User: A phenylalanine lies at the heart of this site on 8-oxo-dGTP diphosphatase from a Clostridiales bacterium. How does a 73-residue minibinder meet it?

Target sequence: MSEGHGEILVVAALIAGPPHNGLPTWLLTRRSTPGAGYGQWELPGGKVEPGESPADALVRELQEELSITARIGRRRHVLSYKYPARRVILISFEVESEEKTWQLSVHDEARFVTAAEALTLPLLPADFYLFDDLMN

Starting binder: MRAEEVIEEVQREYAEPAKNLSERISRVIEILSLIYKYLAENPGDEDDKDELLNMYYFFQLVLRVARRLAAAQ

Model: Binder helix 3 surrounds that residue, target Phe128, with Phe58, Leu61, Val62 and Val65. Binder Tyr14 and Arg24 hydrogen-bond to the target backbone nearby. All structures here, and all verdicts on binding, are computed rather than measured. Each mutant is built on and compared with the best design so far, the template.

User: What about E51G/N54V/V65A/L69M in helix 3? Glu51 rests on target Pro84, Asn54 grazes target Tyr81 and Lys82, and Val65 and Leu69 both contact target Leu119 and Met135.

Model: The set is predicted to be tolerated, ranking about level, and the template stays. Gly51 loses its contact, while Ala65 still reaches target Leu119 and Phe128, and Met69 keeps most of leucine's partners. These positions seem to allow some variation.

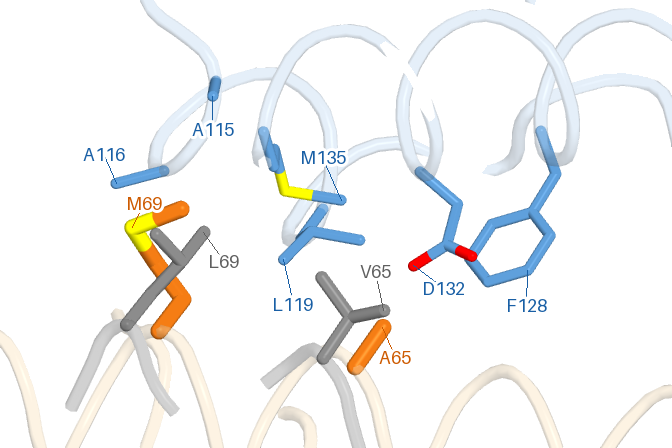
L69M and V65A near target Leu119, Phe128 and Met135, with old side chains gray, new ones orange and target residues blue. These views use one predicted model apiece and draw its polar contacts as dashes; the discussion ignores those that don't recur across predictions.

User: And Y14E/A18E/L21Q/F58M? Tyr14 in helix 1 bonds to the backbone of target Leu123, and loop residue Ala18 to that of target Thr120. Leu21 in helix 2 meets target Leu119, and Phe58 covers target Pro125 and Phe128.

Model: This ranks far worse, with no reliable placement on the target. Losing two aromatic rings may strip away important packing, though no substitution can be singled out.

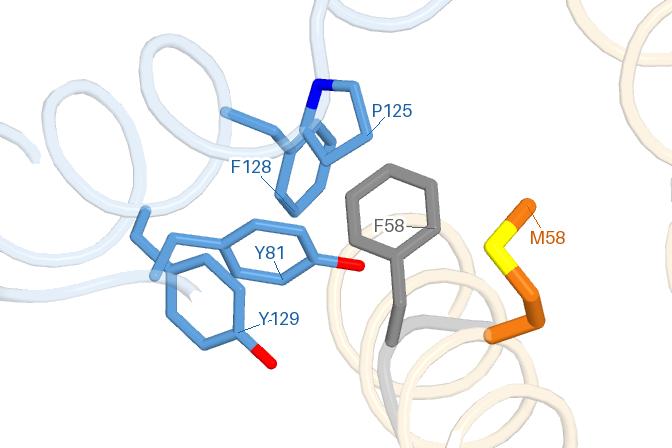
F58M overlaid on the template's pose, near target Pro125 and Phe128.

User: How does P17T/K19S/N54H fare? In the binder's loop, Pro17 brushes target Thr120 and Pro122, and Lys19 has no lasting partner. Asn54 skims target Tyr81 and Lys82.

Model: It is predicted to bind far better and becomes the template. His54 hydrogen-bonds to target Tyr81 and packs against Tyr81, Tyr83 and Pro84, plausibly because a polar ring suits this aromatic patch. The loop substitutions may contribute indirectly: binder Ala18 releases target Thr120, while Arg24 gains a bond to the backbone of target Leu121.

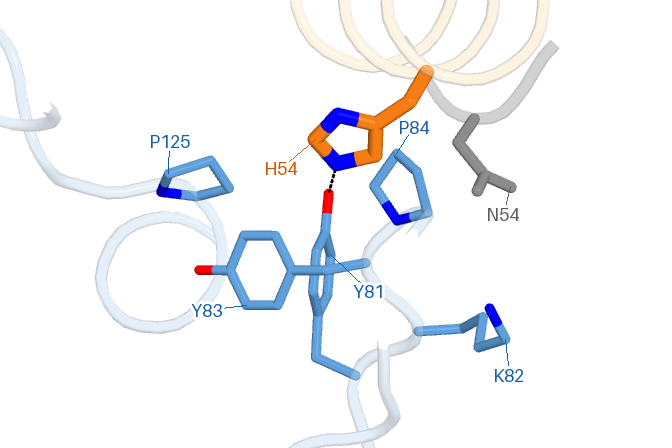
N54H beside target Tyr81, Tyr83 and Pro84.

User: What of A15L/D50E/L61R? Ala15 touches target Gly39, Asp50 grazes target Pro84, and Leu61 lies against target Phe128 and Tyr129.

Model: The combination ranks better and is carried forward. Leu15 extends to target Gln40 and Pro122, and Glu50 pairs with target Lys82. Arg61 keeps the aromatic contacts and adds a salt bridge to target Asp132. Matching the target's charges without sacrificing packing probably helps.

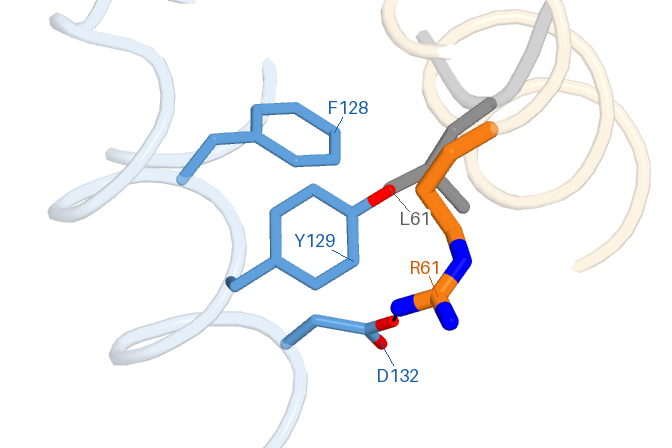
L61R with target Phe128, Tyr129 and Asp132.

User: And Y14F/R24E/V62N? Tyr14 bonds to the target backbone at Leu123, Arg24 in helix 2 does so from Leu119 to Leu121, and Val62 touches target Phe128.

Model: By the model, this mutant is far less likely to bind, and its position is uncertain. Phenylalanine lacks tyrosine's hydroxyl, glutamate cannot donate arginine's hydrogen bonds, and asparagine makes a greasy contact polar. Any of these could be responsible.

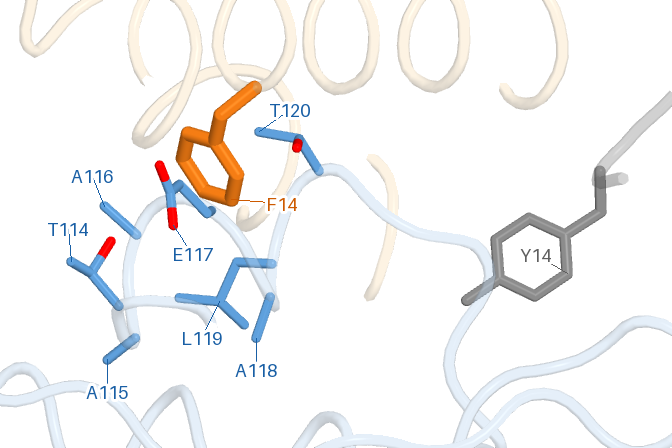
Y14F overlaid on the template's pose, with target Thr114 through Thr120.

User: What happens with Y14N/R24L/E51N/L69D? Tyr14 and Arg24 hold that same backbone stretch, Glu51 meets target Pro84, and Leu69 lightly touches target Ala116, Leu119 and Met135.

Model: It is predicted to be severely damaging, and no dependable complex emerges. Both backbone-binding side chains are replaced and a charge is placed near a hydrophobic patch, either of which might explain it.

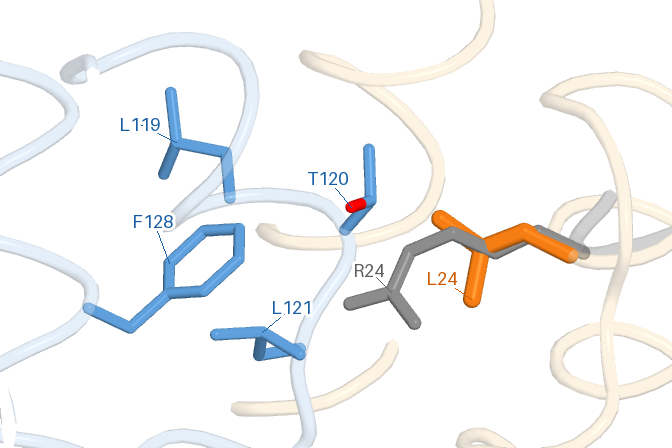
R24L overlaid on the template's pose, near target Leu119, Thr120 and Leu121.

User: How about E50M/E51D/H54D? All three old residues contact target Pro84. Glu50 also pairs with target Lys82, and His54 sits against target Tyr81, Tyr83 and Pro125.

Model: It ranks far worse. Asp51 takes over the salt bridge as Met50 disengages, but Asp54 only skims target Tyr81 and Lys82. The likeliest cost is histidine's packing and hydrogen bond.

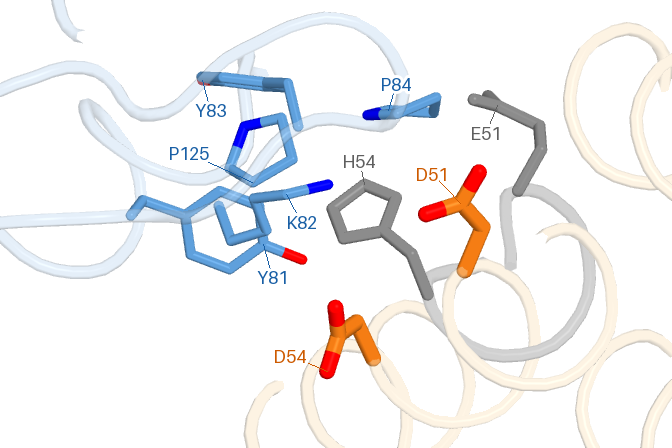
H54D and E51D beside target Tyr81 through Pro84.

User: And S19D/F58Y/R61T? Ser19 has no steady partner, Phe58 covers target Pro125, Phe128 and Tyr129, and Arg61 reaches across target Phe128 and Tyr129 to Asp132.

Model: This one is predicted to bind far worse. Tyr58 gains a hydrogen bond to the backbone of target Leu123, and Thr61 gains one to target Tyr129. However, the salt bridges to target Asp132 and Lys82 vanish and binder Tyr14 packs less fully. The new bonds apparently do not repay those losses.

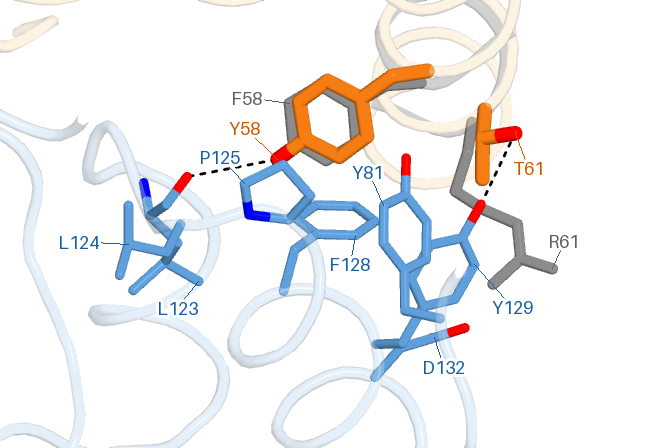
F58Y and R61T with target Leu123, Phe128, Tyr129 and Asp132.

User: What about L15M/T17I/L21I? Leu15 contacts target Gly39, Gln40 and Pro122, while Thr17 and Leu21 just brush target Thr120.

Model: It ranks far worse, without a trustworthy bound arrangement. The contacts do not explain so large an effect from such mild substitutions.

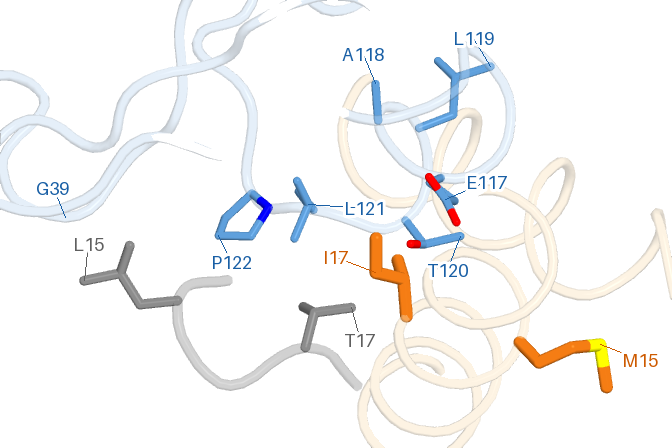
L15M and T17I overlaid on the template's pose, near target Gly39, Thr120 and Pro122.

User: And H54D/F58I/R61I/V62I? His54 bonds to target Tyr81, and the other three surround target Phe128.

Model: The model finds it far less likely to bind and cannot place it reliably. Two rings and a positive charge disappear together, and isoleucines, branched near the backbone, may fit this helical face poorly.

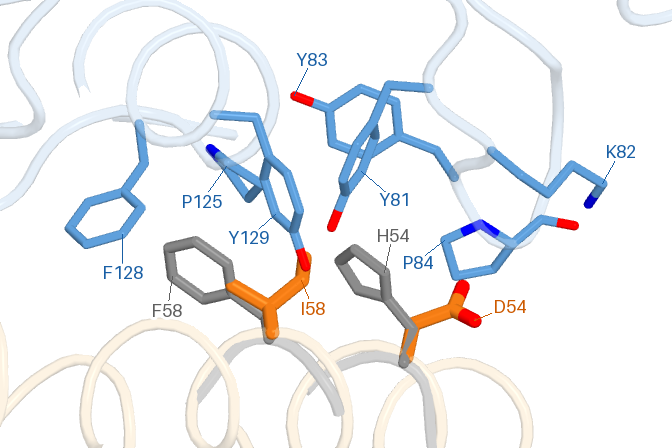
H54D and F58I overlaid on the template's pose, near target Tyr81, Pro125 and Phe128.

User: What does Q11N/A18S/A70K do? These lie in helix 1, the following loop and helix 3, all without steady target contacts.

Model: It is predicted to be advantageous and becomes the template. Asn11 now grazes target Gln40, while Ser18 and Lys70 have no partners, so the contacts offer little explanation.

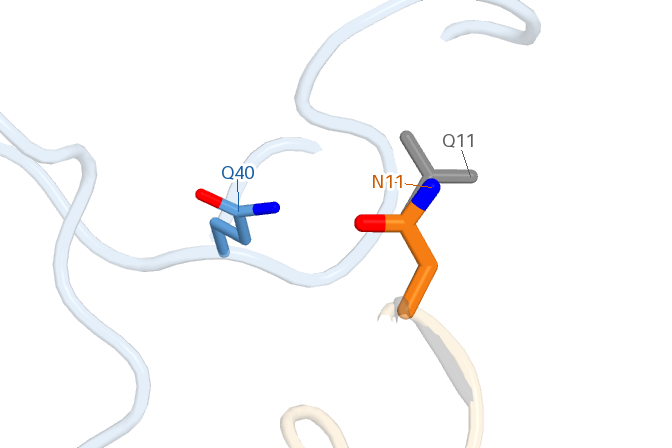
Q11N beside target Gln40.

User: How about L15F/R24K/E50I/E51Q? Leu15 meets target Gly39, Gln40 and Pro122, and Arg24 bonds along target Leu119 to Leu121. Glu50 rests on target Pro84, which Glu51 brushes.

Model: The mutant ranks far worse. Phe15 trades target Gly39 for Leu124, Lys24 misses the bond to target Leu119, and Gln51 packs against target Pro84 as Ile50 lets go. Binder His54 also loses target Tyr81, suggesting a shift that spreads beyond the substitutions.

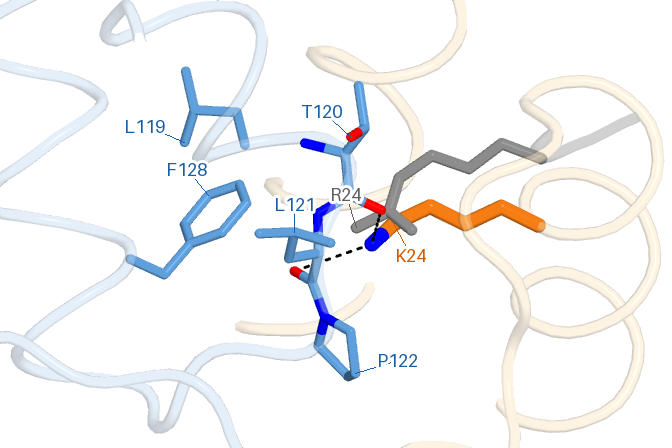
R24K with target Leu119 through Pro122.

User: And Y14R/L15R/L21R? Tyr14 and Leu15 both lie against target Gln40 and Pro122, and Leu21 skims target Thr120.

Model: It is predicted to be very damaging, with no convincing placement. Three added positive charges probably suit this largely uncharged patch poorly.

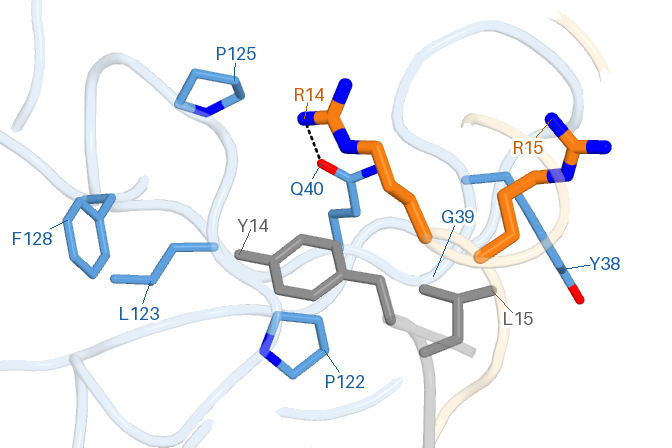
Y14R and L15R near target Gln40, Pro122 and Leu123.

User: What of Y14E/L21Q/R61K? Tyr14 bonds to target Leu123, Leu21 brushes target Thr120, and Arg61 pairs with target Asp132.

Model: Binding is far less likely, by the model, and the geometry is unresolved. Lysine preserves the charge, so suspicion falls on losing Tyr14. Every mutant so far that replaces it ranks far worse, though none changes it alone.

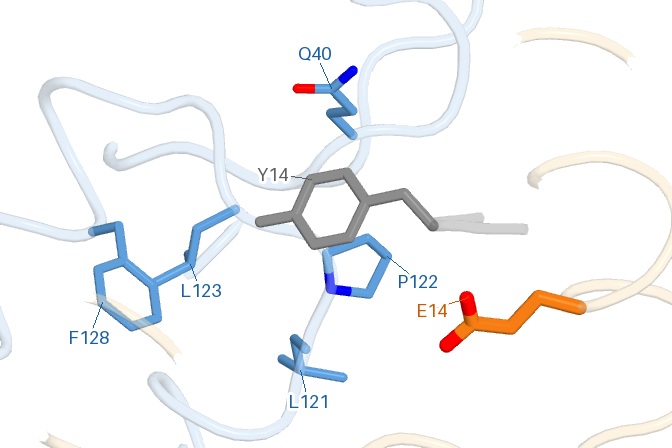
Y14E overlaid on the template's pose, near target Gln40, Pro122 and Leu123.

User: And L15A/L32I/G44V/R61Y? Leu15 touches target Gly39, Gln40 and Pro122, and Arg61 meets target Phe128, Tyr129 and Asp132. Binder Leu32 in helix 2 and loop residue Gly44 lack target partners.

Model: It ranks worse, so the template stays. Ala15 keeps only target Gly39. Tyr61 retains the packing but offers target Asp132 a hydrogen bond in place of a salt bridge. The lost charge may matter, as may the substitutions outside the interface.

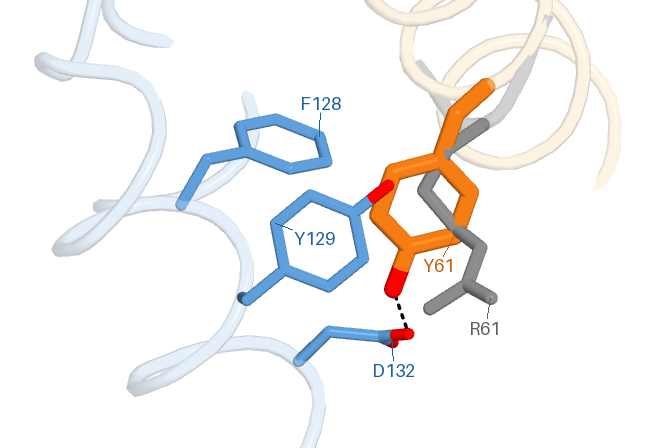
R61Y with target Phe128, Tyr129 and Asp132.

User: What about L15A/I29K/Y38F/D45S? Leu15 has those same partners. Binder Ile29 and Tyr38 in helix 2 and loop residue Asp45 make no steady target contact.

Model: This is predicted to bind better and is kept. Ala15 again touches only target Gly39, and the other three stay off the target. Arg61 adds a salt bridge to target Asp133 and Leu69 regains target Leu119, although Arg24 loses its bond there. The benefit may be indirect, and L15A alone seems unlikely to explain the previous mutant's decline.

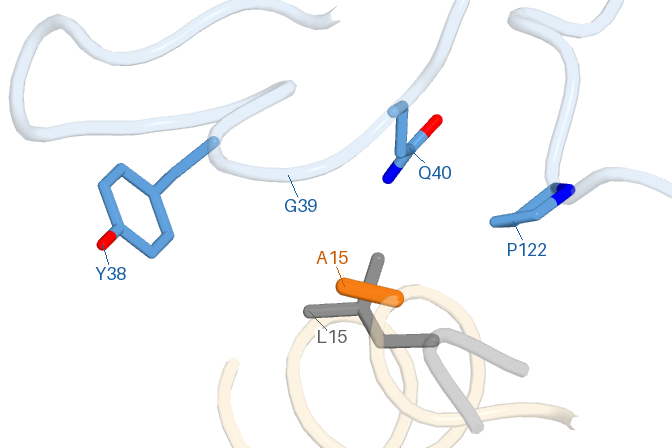
L15A near target Gly39, Gln40 and Pro122.

User: Which design comes out best, and what does this target want?

Model: That last mutant, which ranks far better than the start. It carries Q11N/P17T/A18S/K19S/I29K/Y38F/D45S/D50E/N54H/L61R/A70K, with position 15 back at alanine.

Final binder: MRAEEVIEEVNREYAETSSNLSERISRVKEILSLIYKFLAENPGSEDDKEELLHMYYFFQRVLRVARRLKAAQ

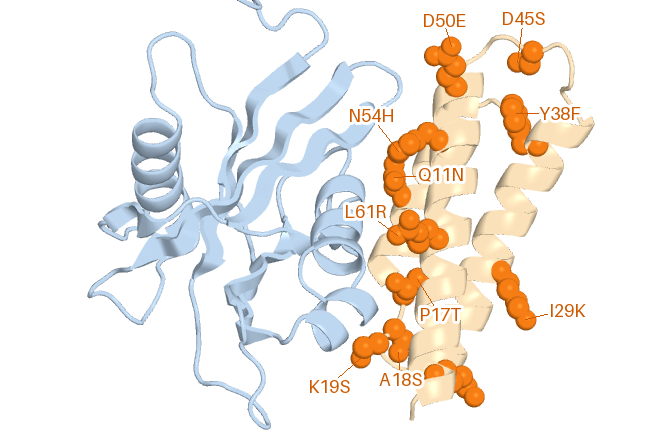
The final complex, with the target pale blue, the binder pale orange and side chains that differ from the start as orange spheres.

The predictions favor a hydrophobic center, with binder Phe58, Val62 and Val65 around target Phe128. On one side, they favor a hydrogen-bonding ring, His54, against target Tyr81, Tyr83 and Pro84. On the other, they favor a long positive side chain, Arg61, crossing the target's aromatic rings to Asp132 and Asp133, with binder Arg68 also pairing with Asp132. Binder Tyr14 and Arg24 supply both packing and hydrogen bonds to the backbone of target Thr120, Leu121 and Leu123.

Binder positions 15, 51, 65 and 69 appear more adaptable. Since every substitution comes in a group, individual roles remain inferences. With that caution, the predictions disfavor replacing Tyr14, Arg24 or Phe58, putting aspartate at 54, or giving up arginine at 61, even in exchange for a new hydrogen bond.